The surface that the nanobody covered on its target, a glyoxalase from Sphingomonadaceae, centred on one helix and ran on through a short loop into the neighbouring strand. It offered aliphatic side chains, a few charged groups and stretches of accessible backbone. All structures and outcomes described here were computed by a predictive model, and none was tested in the laboratory.

Target sequence: MKLGTVTFFARDVDALAGFYTAALGLSPTVDDPPRYREVGAGGANIGFAAQAAYQTLCLEDEANPTGLRNILTFALPDANGMTDAVLRAVGCGAAVVRSPYSTHFGSMMAVLRDPEGNVFRLNAPLNADRPA

Starting nanobody: QVQLVESGGGLVQAGGSLRLSCAASGRTFGIAAMGWFRQAPGKEREFVAAINLKRGSTYYADSVKGRFTISRDNAKNTVYLQMNSLKPEDTAVYYCAALKSFILGGKKGYEIYWGQGTQVTVSS

Computed backbone of the complex, before any changes:
Amino acid sequence: MKLGTVTFFARDVDALAGFYTAALGLSPTVDDPPRYREVGAGGANIGFAAQAAYQTLCLEDEANPTGLRNILTFALPDANGMTDAVLRAVGCGAAVVRSPYSTHFGSMMAVLRDPEGNVFRLNAPLNADRPA
Amino acid sequence: QVQLVESGGGLVQAGGSLRLSCAASGRTFGIAAMGWFRQAPGKEREFVAAINLKRGSTYYADSVKGRFTISRDNAKNTVYLQMNSLKPEDTAVYYCAALKSFILGGKKGYEIYWGQGTQVTVSS
Repeated sequence: MKLGTVTFFARDVDALAGFYTAALGLSPTVDDPPRYREVGAGGANIGFAAQAAYQTLCLEDEANPTGLRNILTFALPDANGMTDAVLRAVGCGAAVVRSPYSTHFGSMMAVLRDPEGNVFRLNAPLNADRPA
Repeated sequence: QVQLVESGGGLVQAGGSLRLSCAASGRTFGIAAMGWFRQAPGKEREFVAAINLKRGSTYYADSVKGRFTISRDNAKNTVYLQMNSLKPEDTAVYYCAALKSFILGGKKGYEIYWGQGTQVTVSS
């Protein structure tokens, strides 16, 4: 068994899918506007479903979530691209929740928020070509 | 083609203030964000502040929140970094960057332009 798709319930399917294609360079895999769009994220896809999907899935009582339950993390090849990726995401409408910082396990991370309030991370190995 | 010209760097005592300016010129249509970055000797380039030019929202590194303010003057295609309560650890070369969007062959692309940098030195 492998993960196929992670799906967000989007307020604006076109705008949110457009954010991930623009900010992170992800390629469209499914285009069924206005109800659904999907982008590739390497081994799995990210889906964006219209709010009506709560009803279709019998999840109407869940349509107003509070707090975060999930964070997606996108891998960069190295730390040199982190500042470029953050500036690009900000230009596409992201908020910076936590600016790039070094972790104790040899990576650099940033925490960002998309235009609908979902939180994601960028993660890069620190100096993959050089010892710390 | 975008040119970024930084100014306002210099030597200042700890606790002092400086104001950096970055003027964008040339083909400035499509600039979506501008930001400030810094690099101290032997360290990785560090995010300092950014502004989304469409929405005006601003973002800061934790190490500078409350002390630094990024702002813009849309009439002059200029962003500023007001740096207050400066500390010796703020010593670095400060770079301005601009993210420009463009359309080529029906596809949206992005390019980042960098200034040459301006030295900020904070003495104790």

Residues were numbered sequentially along each chain, without an antibody scheme. At the start, the binder's CDR1 lay against target V90 and G91, CDR2 reached from V90 to V96, and CDR3 covered A22, D84, L87, R88 and C92. In the binder's framework, F37 met target T83 and L87, while F47 met target V86, S99 and P100. Each mutant of the binder was made from the incumbent, the best design so far, and compared with it.

The first mutant changed Y to V at position 59 and L to D at position 99, and predicted affinity fell sharply. Y59 had rested on target V90, A95 and V96 and hydrogen-bonded to the backbone of A94, while L99 had covered target L87 and R88. No reliable pose emerged. Losing the ring and placing a charge beside a leucine were both plausible causes.

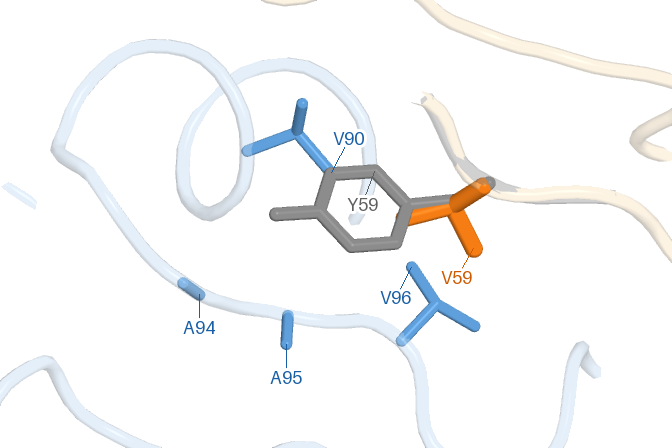
Y to V at position 59, overlaid on the earlier pose, with the old side chain gray, the new one orange and target V90, A94, A95 and V96 blue. These views use one predicted model apiece and draw its polar contacts as dashes; a bond that most other predictions lack is treated as absent in the text.

With A to L at position 32, N to Y at position 52 and A to S at position 97, predicted affinity also fell steeply. A32 had touched target G91, N52 had hydrogen-bonded to the backbone of target V90, and A97 had grazed target L87. The binder could not be placed with confidence, perhaps because tyrosine could not reproduce the compact amide's bond.

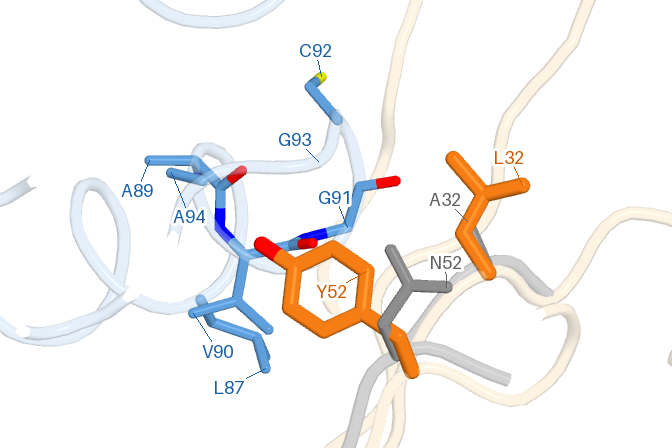
N to Y at position 52 and A to L at position 32, overlaid on the earlier pose, near target L87 and A89 through A94.

Changing A to L at position 33, Y to W at position 59 and Y to F at position 110 brought a large fall in predicted affinity. A33 and Y59 had shared target V90, and Y110 had met target A22, R88 and C92. Two larger side chains may have crowded V90, although the pose was too uncertain to show it.

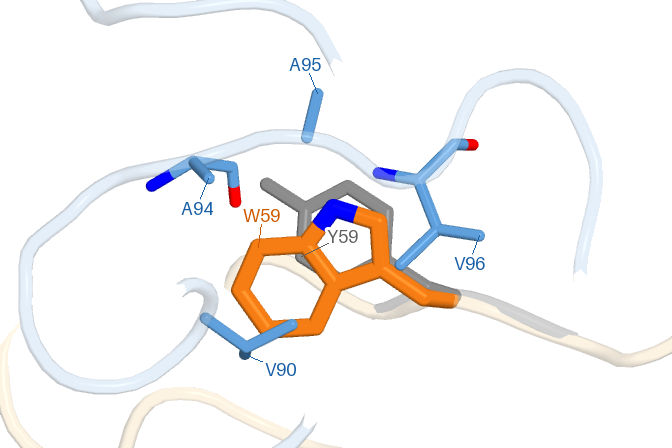
Y to W at position 59, overlaid on the earlier pose, beside target V90, A94, A95 and V96.

The next mutant paired Y to W at position 110 with I to Q at position 112, and predicted affinity fell. I112 had lain against target D84 and L87. Polar glutamine may have suited that leucine less well, or tryptophan may have fitted the tyrosine's site poorly. No dependable pose was available to decide.

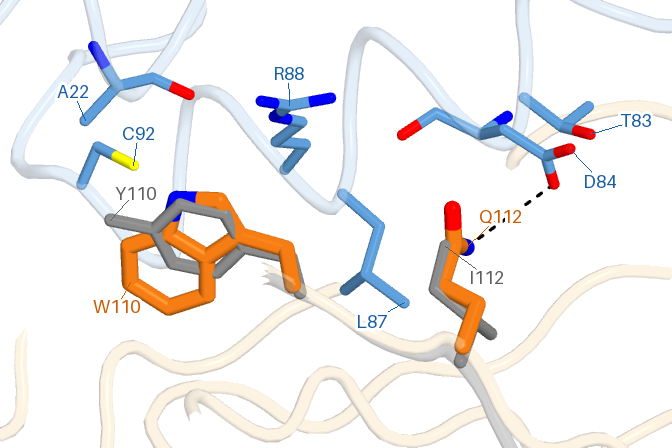
Y to W at position 110 and I to Q at position 112, with target A22, D84, L87, R88 and C92.

After M to A at position 34 and S to V at position 101, predicted affinity rose, and this mutant became the incumbent. Position 34 only grazed target L87 before and after, position 101 made no lasting contact, and binder F37 lost its packing against L87. The contacts did not explain the gain.

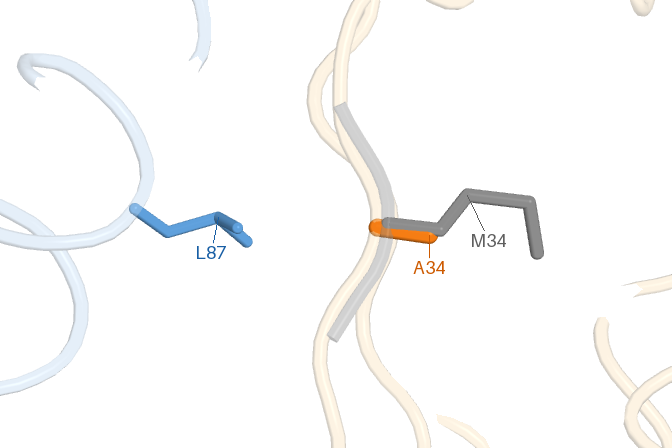
M to A at position 34, beside target L87.

Mutating A to E at position 32 and Y to K at position 59 made predicted affinity fall sharply. A32 had been in light contact with target G91, and Y59 had covered target V90, A95 and V96. Charged groups are costly to strip of water and probably suited these uncharged sites poorly, but their placement remained unresolved.

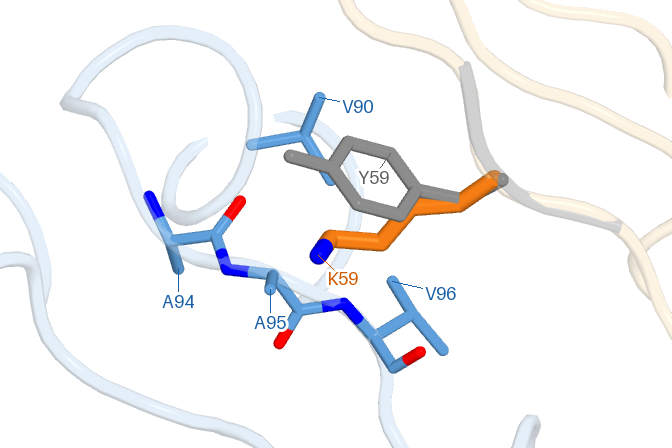
Y to K at position 59, overlaid on the earlier pose, with target V90, A94, A95 and V96.

A to M at position 34 and V to S at position 101 came with G to E at position 109, and predicted affinity fell a long way. Position 34 still grazed target L87, and the other two had no steady partner. The mutant was simply the starting design plus E109, so a fall larger than the earlier rise suggested a cost of glutamate that the contacts did not reveal.

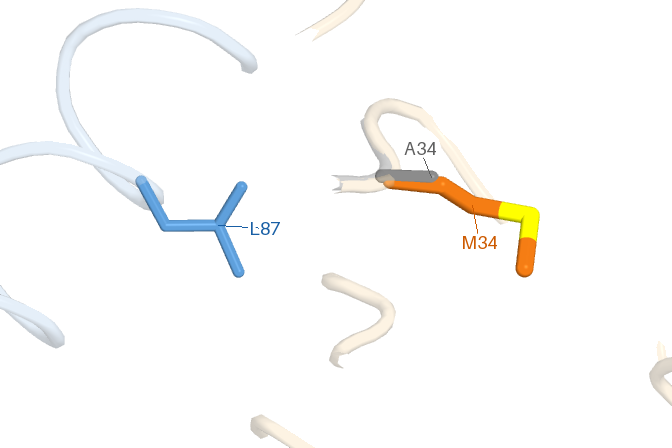
A to M at position 34, beside target L87.

For N to S at position 52, R to K at position 55 and I to V at position 112, the result was a fall in predicted affinity. The shorter S52 lost the hydrogen bond to target V90, and V112 kept target L87 but lost D84. A new bond from K55 to the backbone of target G93, and closer packing by binder A32 and A33, apparently did not compensate.

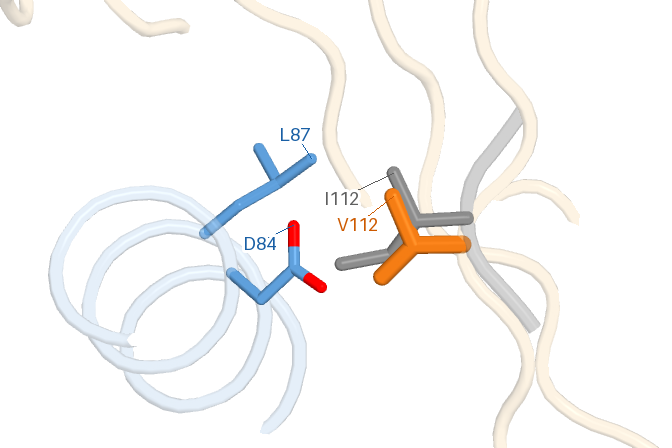
I to V at position 112, with target D84 and L87.

Another mutant combined R to H at position 55, L to I at position 99 and I to V at position 112. Predicted affinity fell. H55 had no steady contact, I99 held target L87 and R88 but lost G91, and V112 only brushed target D84. Binder Y110 also withdrew from target A22 and C92. These losses seemed to outweigh new packing by binder A32, A33 and K108.

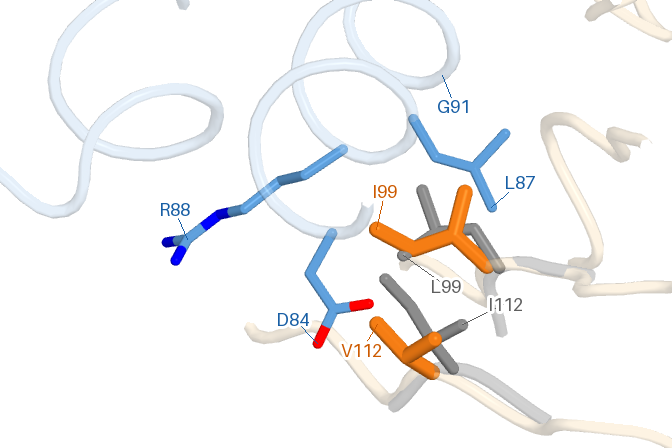
L to I at position 99 and I to V at position 112, with target D84, L87, R88 and G91.

When N to I at position 52, R to D at position 55 and L to G at position 99 were introduced, predicted affinity fell steeply. No trustworthy pose remained. An isoleucine side chain could not replace the hydrogen bond to target V90, and glycine had none to lay across target L87, R88 and G91. Either loss, or the charge reversal near target G93, could have contributed.

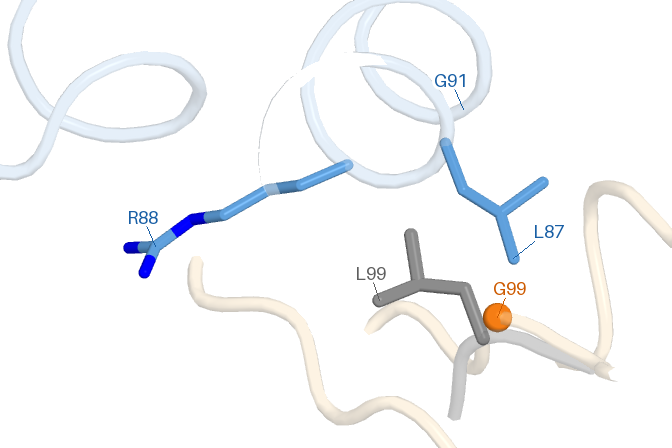
L to G at position 99, with target L87, R88 and G91.

Pairing L to G at position 99 with I to A at position 112 left predicted affinity about level, and the incumbent stayed. The small residues merely brushed target L87 and D84, and binder Y110 lost packing, but binder A32, K108 and W114 settled against target G91, A22 and T83, respectively, perhaps compensating. Tolerance of G99 here pointed to positions 52 and 55 in the preceding fall.

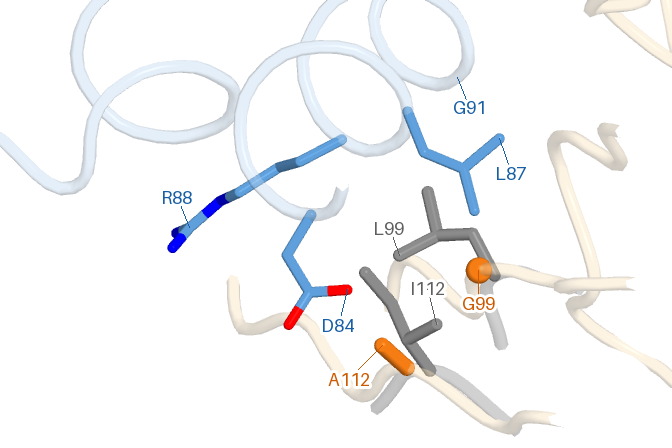
L to G at position 99 and I to A at position 112, with target D84, L87, R88 and G91.

With Y to S at position 59, Y to L at position 110 and I to P at position 112, predicted affinity fell far below the incumbent's. The binder's position became uncertain. Removing one ring from target V90, A95 and V96 and another from target A22, R88 and C92 probably sacrificed broad packing, although the proline's share could not be separated.

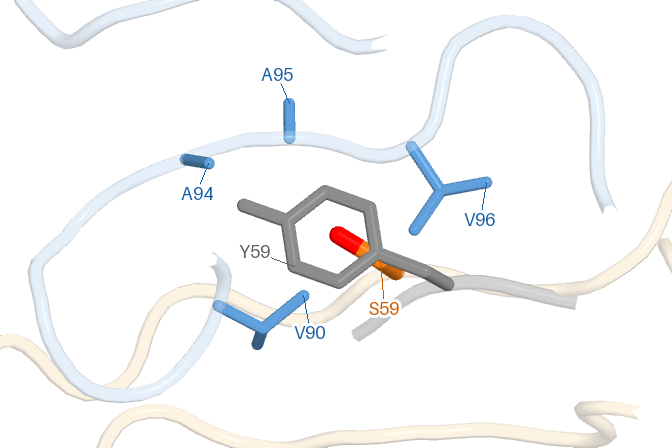
Y to S at position 59, overlaid on the earlier pose, near target V90, A94, A95 and V96.

The combination of N to I at position 52, A to Y at position 97 and Y to L at position 110 gave a steep fall in predicted affinity. The binder adopted a different pose, with I52 on target L87, L110 on target L87 and V90, and Y97 hydrogen-bonded to the backbone of target G91. These contacts appeared to be poor substitutes for those of binder N52 and Y110.

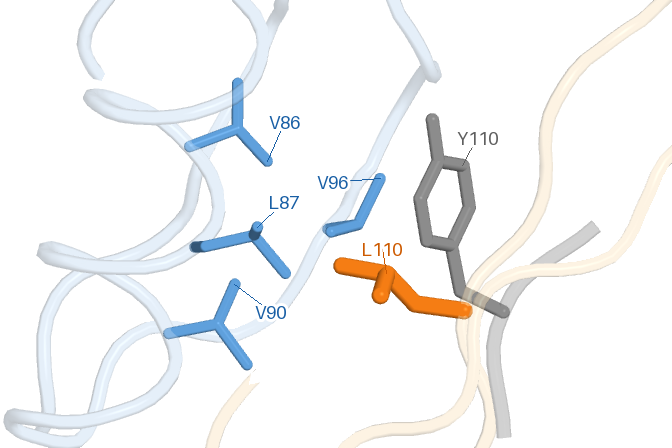
Y to L at position 110, with the old binder overlaid on the new pose, near target V86, L87, V90 and V96.

After I to L at position 51, Y to P at position 59 and A to V at position 97, predicted affinity fell sharply, leaving no credible pose. I51 and A97 had only skimmed target V90 and L87, respectively. Proline was the likeliest cause, since it removed the tyrosine's contacts and tends to disrupt strands.

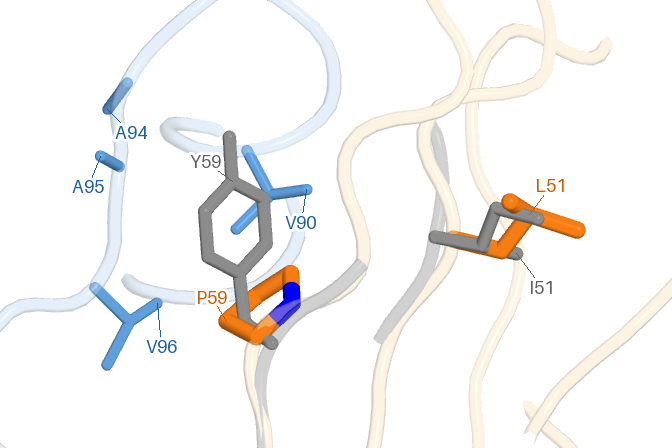
Y to P at position 59 and I to L at position 51, overlaid on the earlier pose, with target V90, A94, A95 and V96.

With A to L at position 32, G to T at position 109 and I to P at position 112, predicted affinity rose, and all three mutations were kept. L32 packed against target G91, where the lack of a side chain presumably left room. T109 had no steady partner, P112 retained target D84 but released L87, and binder L99 left G91. Binder W114 gained packing on target T83 and a hydrogen bond to D84, possibly because proline reshaped the end of CDR3.

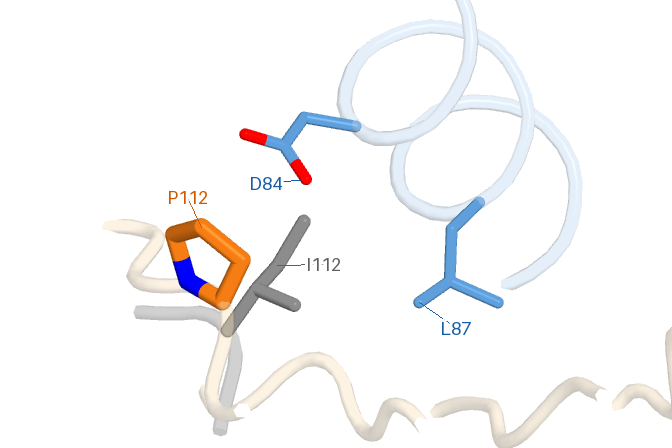
I to P at position 112, with target D84 and L87.

Changing L to I at position 32, A to V at position 98 and L to Y at position 99 produced a rise in predicted affinity and a new incumbent. I32 stayed on target G91, and V98 only grazed target L87, as alanine had. Y99 added target D84 to L87 and R88, suggesting that a broad ring with a polar tip suited this mixed surface. Binder F37 regained L87, while binder Y59 lost its hydrogen bond to target A94.

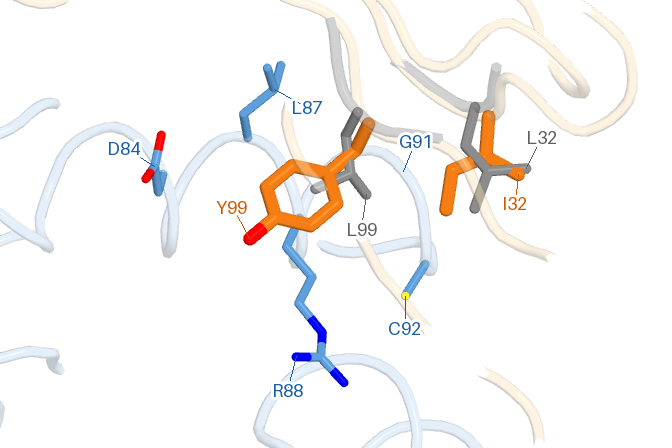
L to Y at position 99 and L to I at position 32, with target D84, L87, R88, G91 and C92.

This mutant was the best overall, with predicted affinity far above that of the start and a confidently modelled interface. It carried the new residues I32, A34, V98, Y99, V101, T109 and P112.

Final nanobody: QVQLVESGGGLVQAGGSLRLSCAASGRTFGIIAAGWFRQAPGKEREFVAAINLKRGSTYYADSVKGRFTISRDNAKNTVYLQMNSLKPEDTAVYYCAVYKVFILGGKKTYEPYWGQGTQVTVSS

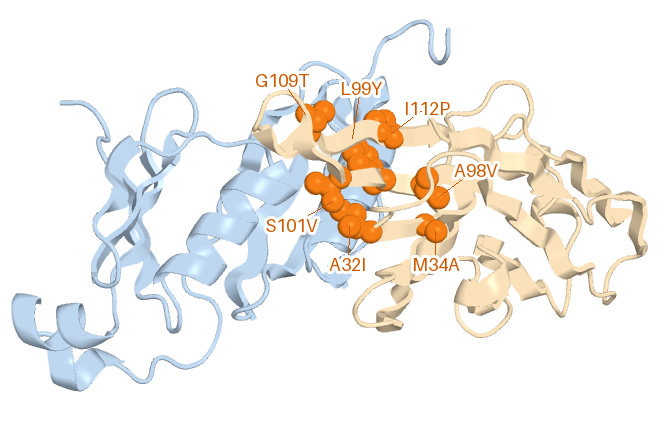
The final complex, with the target pale blue, the binder pale orange and side chains that differ from the start as orange spheres.

Taken together, the predictions favored a binder that laid nonpolar and aromatic side chains along the target's helix and strand. Binder Y59 covered target V90, A95 and V96, binder Y99 spanned target D84, L87 and R88, and binder Y110 met target A22 and R88, with framework F37 and F47 extending the patch. Hydrogen bonds ran from binder N52 to the backbone of target V90 and G91, and from binder W114 to target D84. The favored binder also had a larger aliphatic residue at position 32, alanines at 33 and 50, and proline at 112.

The predictions disfavored mutants that replaced binder N52, Y59 or Y110, or put an acidic residue at position 32, 55, 99 or 109. Because mutations always came in groups, these preferences remained inferences, and context mattered: binder L32 and P112 each appeared in both a steep fall and a rise in predicted affinity.